# Designing an antibody against a GspE N-terminal domain

The target was a protein from unclassified Candidatus Melainabacteria, annotated as containing the N-terminal domain of the type II secretion protein GspE.

Target sequence: MTTKKYLLGEILISLGVLTEVQLNLALKKQEEMDAQGKEHKPIGQILLEHGFISPNDLIEAIKIQTKQKEPI

The binder was an antibody Fv with a heavy chain (HC) and a light chain (LC), each numbered sequentially.

Starting design: VH: QVQLQQSGAELAKPGASVNLSCKASGYNFTNHKTHWVKQRPGQGLEWIGYIHAKFDFTSYNQQFKDKATLTADKSSSTAYMQLSRLTYEDSSVYYCARLMGPNEEPSPENNVWGTGTTVTVSS VL: DVLMTQIPLSLPVSLGDQASISCRSSQNLLDIFGKSRLEWYLQKPGQSPKLLIYKVSNRASGVPDRFSGSGSGTDFTLKISRVEAEDLGVYYCFQGDLSNSTFGSGTKLEIK

The site joined two stretches of the target's helices and loops. One included Tyr6, Ile11 and Ser14 through Thr19; the other ran from Gly51 to Lys67 and carried the acidic Asp57 and Glu60. Every structure and outcome below was computed, not measured.

## Round 1: HC 54 and 55

Glycine went in place of HC Lys54, and tryptophan in place of HC Phe55. The lysine had rested against target Tyr6, and the phenylalanine against Tyr6, Ile11, Ser14 and Ile64. According to the model, the pair likely diminished binding greatly relative to the start. No reliable pose emerged. Lost packing or an oversized ring could each have been responsible.

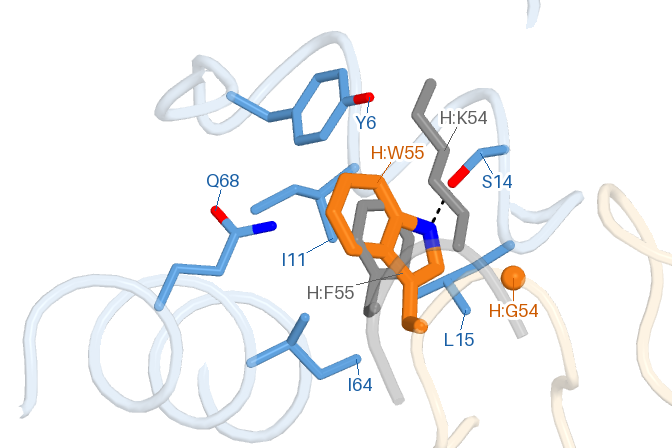
HC Lys54 to glycine and Phe55 to tryptophan near target Tyr6, Ile11, Ser14 and Ile64, with old side chains gray, new ones orange and target residues blue. Each close-up shows one of several predicted models, with close polar atoms joined by dashes; a bond that most other predictions lack is treated as absent in the text.

## Round 2: HC 104

Phenylalanine went in place of HC Glu104, which had lain against target Gly16. In the model, this rendered the binder less sticky toward the target. The complex could not be placed with confidence, so contacts offered no explanation, and the starting design stayed.

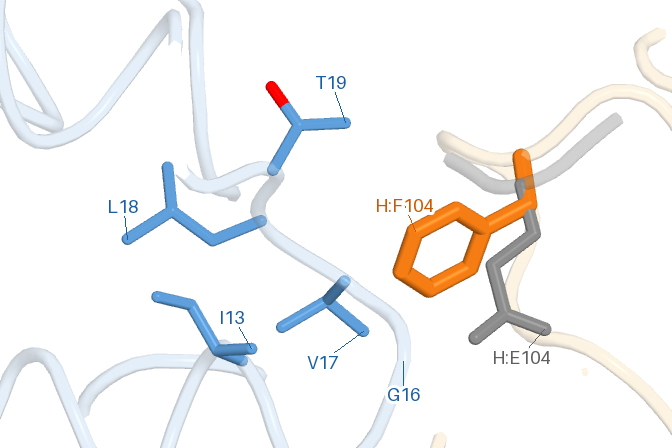
HC Glu104 to phenylalanine, with target Gly16, Val17 and Leu18.

## Round 3: HC 50 and 57, LC 33

Valine went in place of HC Tyr50, leucine in place of HC Phe57, and alanine in place of LC Phe33. On the target, the tyrosine had hydrogen-bonded to Glu60, Phe57 had covered Glu60, Lys63 and Ile64, and Phe33 had touched His50 and Gly51. These mutations probably left the binder holding on far less tightly. With three aromatic rings removed and no dependable pose, the blame could not be divided.

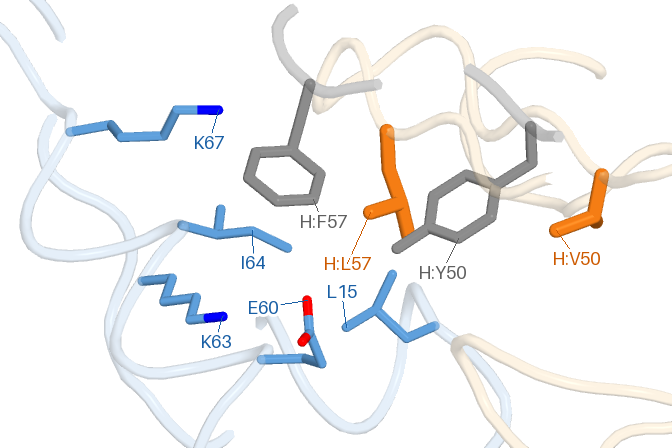
HC Tyr50 to valine and Phe57 to leucine, with target Glu60, Lys63 and Ile64.

## Round 4: HC 101 and LC 33

Proline went in place of HC Gly101, which had grazed target Gly16, and glutamine in place of LC Phe33, which had met target His50 and Gly51. The pair merited a look, because it improved predicted binding, and it became the best design so far.

The proline settled against Gly16, while the glutamine only brushed target Gln22, Gly51 and Phe52. HC Lys33 gained a salt bridge to target Glu60, though some other contacts lapsed. Proline may have steadied its loop, but neither mutation was tested alone.

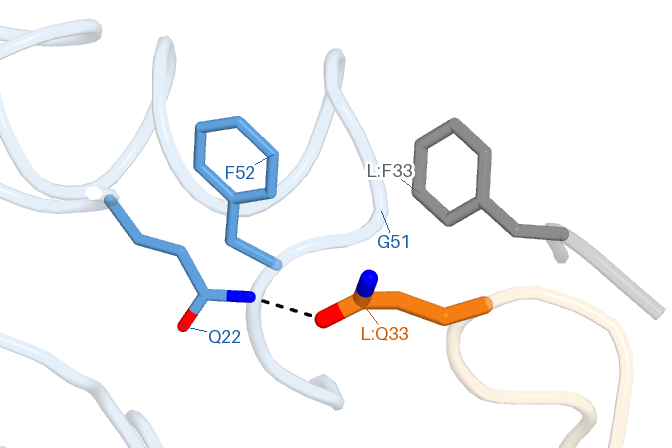
LC Phe33 to glutamine near target Gln22, Gly51 and Phe52, with the old binder overlaid on the new pose.

## Round 5: LC 32

Leucine went in place of LC Ile32, which had packed against target Ser54. From what the model said, this likely enhanced binding, and it was carried forward.

Leucine kept that contact. Meanwhile HC Lys33, His52 and Phe55 closed onto target Leu15, and the salt bridge to Glu60 disappeared. The different branching may have let the whole Fv sit better.

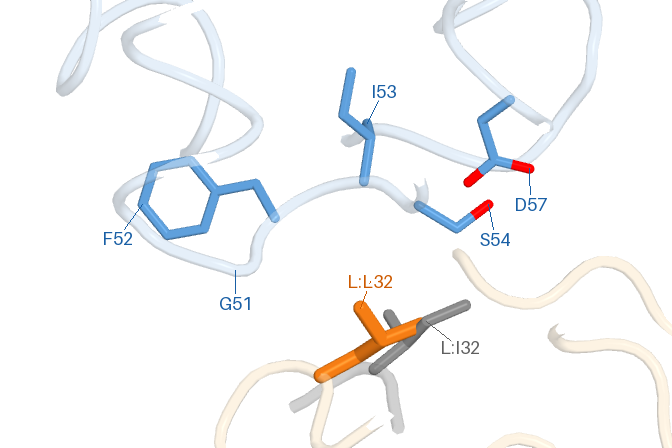
LC Ile32 to leucine, with target Ile53, Ser54 and Asp57.

## Round 6: LC 32

Glutamate went in place of the new LC Leu32, the neighbor of target Ser54. In the prediction, this made the binder much less sticky, so leucine stayed.

The glutamate shifted to target Pro55, and the recent Leu15 contacts vanished, although the salt bridge returned. A negative charge was plausibly unwelcome near target Asp57.

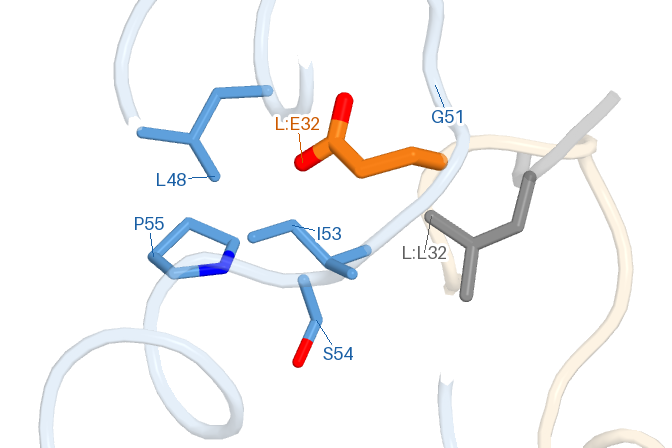
LC Leu32 to glutamate, with target Ile53, Ser54 and Pro55.

## Round 7: HC 52 and 101, LC 99

Phenylalanine went in place of HC His52, serine in place of HC Pro101, and glycine in place of LC Ser99. The histidine had hydrogen-bonded to the backbone of target Ser14 and touched Leu15; the proline had met Gly16, and Ser99 had skimmed Asn56. Together they probably left the binder gripping more tightly, and this became the best design so far.

Phenylalanine lay against Ser14 and Leu15, while the other two positions kept their contacts. HC Lys33 regained its bridge to Glu60, and HC Phe57 left Glu60 and reached Lys67. A nonpolar ring may have suited Leu15, but the credit belonged to the trio.

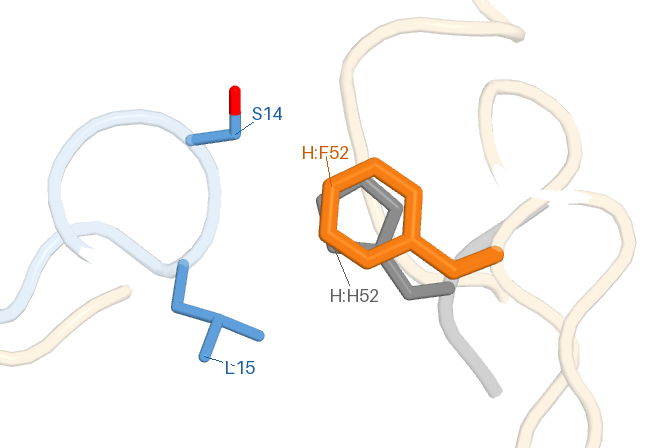
HC His52 to phenylalanine, with target Ser14 and Leu15.

## Round 8: HC 57

Proline went in place of HC Phe57, which had spanned target Lys63, Ile64 and Lys67. The mutation was instructive, because it severely impaired predicted binding, and it was dropped.

Proline reached only Ile64. It presumably could not cover the lysines' hydrocarbon stems as a flat ring could, and it may also have strained the loop.

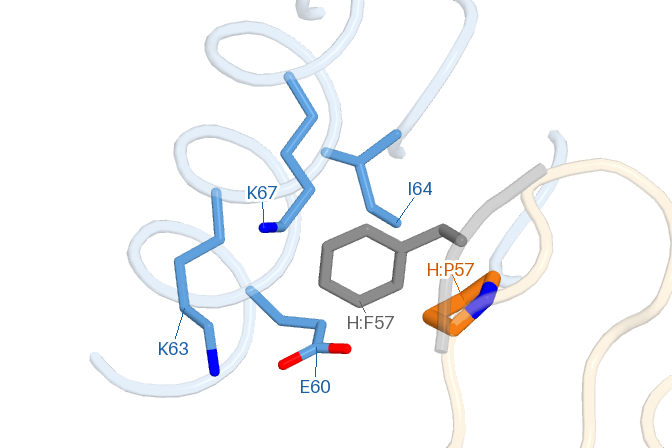
HC Phe57 to proline, with target Lys63, Ile64 and Lys67.

## Round 9: HC 50, 55 and 57

Tryptophan went in place of HC Tyr50, proline in place of HC Phe55, and methionine in place of HC Phe57. These had engaged, respectively, target Glu60, the patch around Ile11, and the helix from Lys63 to Lys67. By the model's account, the set likely weakened binding greatly. It gave no trustworthy pose and was discarded. Disturbing three neighboring supports at once may have been too much.

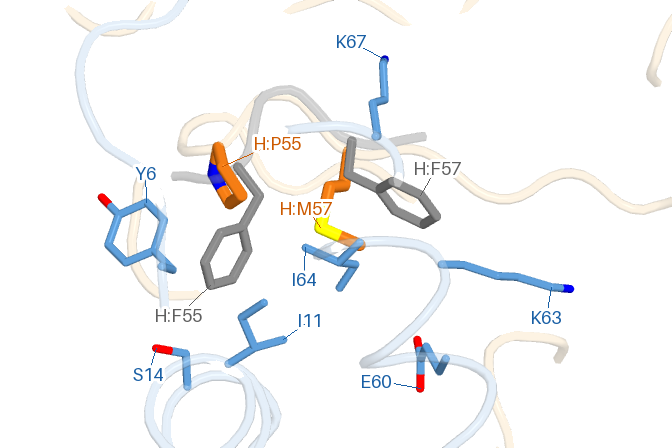
HC Phe55 to proline and Phe57 to methionine, overlaid on the earlier pose near target Tyr6, Ile11, Lys63 and Ile64.

## Round 10: HC 52 and LC 37

Aspartate went in place of HC Phe52, which had covered target Ser14 and Leu15, and serine in place of LC Arg37, which had formed a salt bridge with target Asp57. As modelled, the pair rendered the binder far less sticky and was not kept. No credible pose remained. Either a charge beside Leu15 or the missing partner for Asp57 might have explained this.

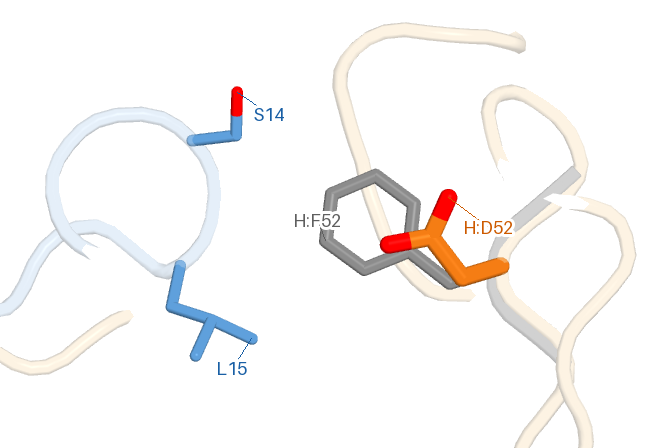
HC Phe52 to aspartate, overlaid on the earlier pose beside target Ser14 and Leu15.

## Round 11: HC 54 and LC 97

Tryptophan went in place of HC Lys54, and serine in place of LC Asp97. The lysine had touched target Tyr6 and hydrogen-bonded to Ser14. The aspartate had hydrogen-bonded to target Ser54 and, through its backbone, to Asn56, while sitting near the like charge of Asp57. The pair probably left binding much looser and was set aside.

Tryptophan packed against and hydrogen-bonded to Tyr6, but lost Ser14. Serine kept only the backbone bond, and LC Leu30 and Leu32 came away from target Ser54. These losses may have outweighed any relief from charge repulsion.

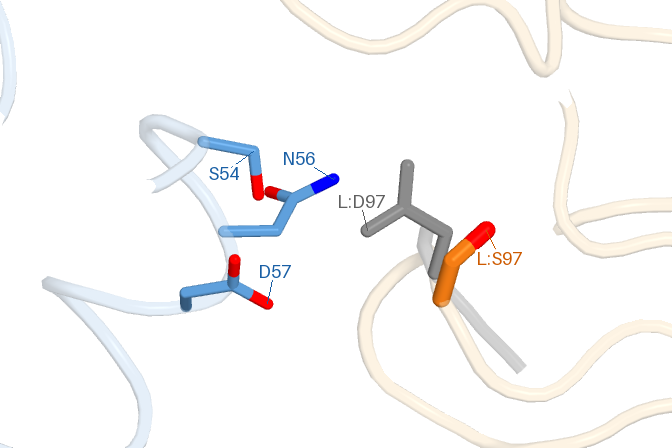
LC Asp97 to serine, with target Ser54, Asn56 and Asp57.

## Round 12: HC 57

Tyrosine went in place of HC Phe57, the ring over target Lys63, Ile64 and Lys67. This was worth noting because it hardly moved predicted binding, and phenylalanine stayed. Tyrosine made the same contacts, suggesting that the ring did the work and the hydroxyl added little.

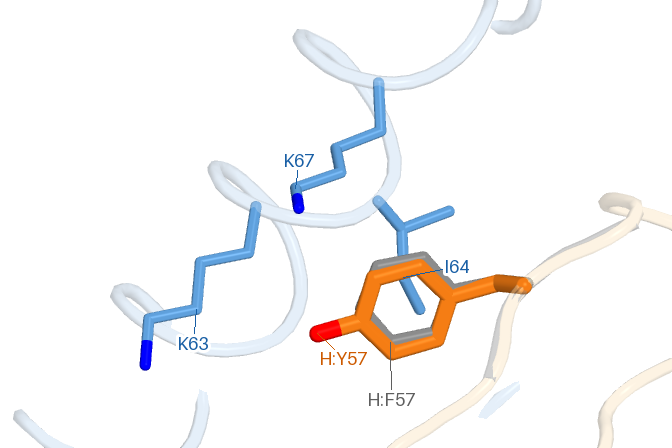
HC Phe57 to tyrosine, with target Lys63, Ile64 and Lys67.

## Round 13: HC 50

Glycine went in place of HC Tyr50, which had both packed against and hydrogen-bonded to target Glu60. The model indicated that this likely diminished binding sharply, so tyrosine remained.

Glycine made no lasting contact. HC Lys33 also lost Glu60, HC Phe52 lost Ser14, and HC Phe57 lost Lys63. The tyrosine seemed to support its neighbors as well as hold Glu60.

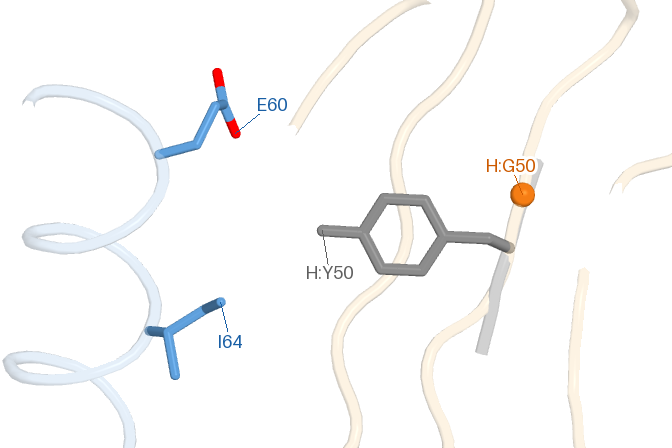
HC Tyr50 to glycine, with target Glu60 and Ile64.

## Round 14: HC 52

Leucine went in place of HC Phe52, which had lain on target Ser14 and Leu15. In the model, the binder came out about as sticky as before, and phenylalanine was retained.

Leucine touched only Leu15. HC Lys33 lost its salt bridge, while HC Ser59 gained a hydrogen bond to Glu60. Nonpolar bulk apparently sufficed here without a ring.

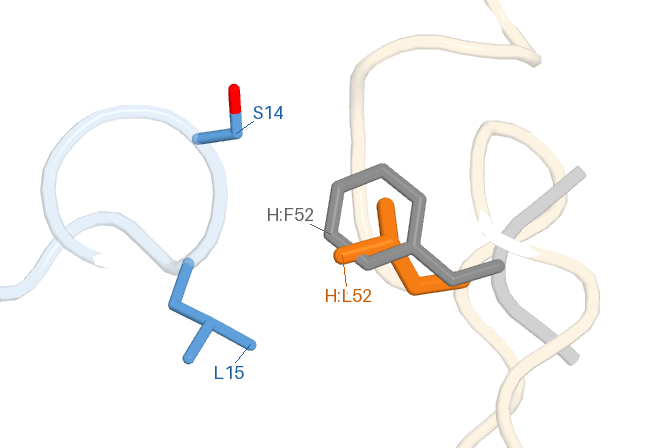
HC Phe52 to leucine, with target Ser14 and Leu15.

## Round 15: LC 32

Glutamine went in place of LC Leu32, which by now touched target Ile53 and Ser54. This probably left the binder holding about as tightly, and leucine stayed.

Glutamine moved to target Pro55, as glutamate had in an earlier design. That only the acid was costly suggested that its charge had been the problem.

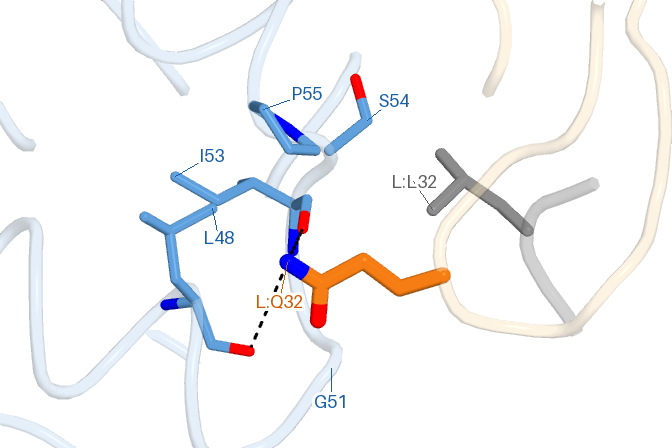
LC Leu32 to glutamine near target Ile53, Ser54 and Pro55, with the old binder overlaid on the new pose.

## The final design

The overall best came from round 7. It differed from the start by HC Phe52 and Ser101 and LC Leu32, Gln33 and Gly99. It was predicted to bind far better than the start, with moderate confidence in the interface.

Final design: VH: QVQLQQSGAELAKPGASVNLSCKASGYNFTNHKTHWVKQRPGQGLEWIGYIFAKFDFTSYNQQFKDKATLTADKSSSTAYMQLSRLTYEDSSVYYCARLMSPNEEPSPENNVWGTGTTVTVSS VL: DVLMTQIPLSLPVSLGDQASISCRSSQNLLDLQGKSRLEWYLQKPGQSPKLLIYKVSNRASGVPDRFSGSGSGTDFTLKISRVEAEDLGVYYCFQGDLGNSTFGSGTKLEIK

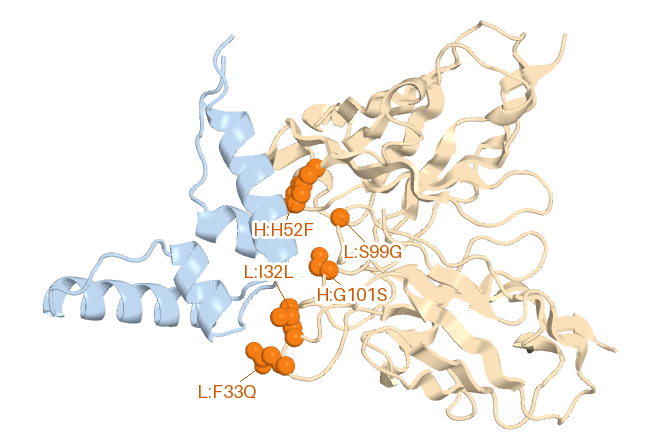
The whole final complex, with the target pale blue, the binder pale orange and side chains differing from the start as orange spheres.

## What this target wanted

The predictions favored an aromatic core in the second HC binding loop. Its clearest supports were HC Tyr50 against target Glu60, and phenylalanine or tyrosine at HC 57 across Lys63, Ile64 and Lys67. HC 52 accepted phenylalanine or leucine against target Leu15, and LC 32 accepted leucine or neutral glutamine near target Ser54 and Pro55.

HC Lys54 and Phe55 by target Tyr6, LC Arg37 at Asp57 and LC Asp97 at Ser54 looked worth keeping, though they were only changed alongside other mutations. HC Pro102 and Asn103 held the target's Gly16 to Leu18 loop but went untested. The salt bridge from HC Lys33 to Glu60 came and went without tracking the outcome.

The predictions argued against glycine at HC 50, proline at HC 57, phenylalanine at HC 104, an acid at LC 32, and replacing several core rings at once.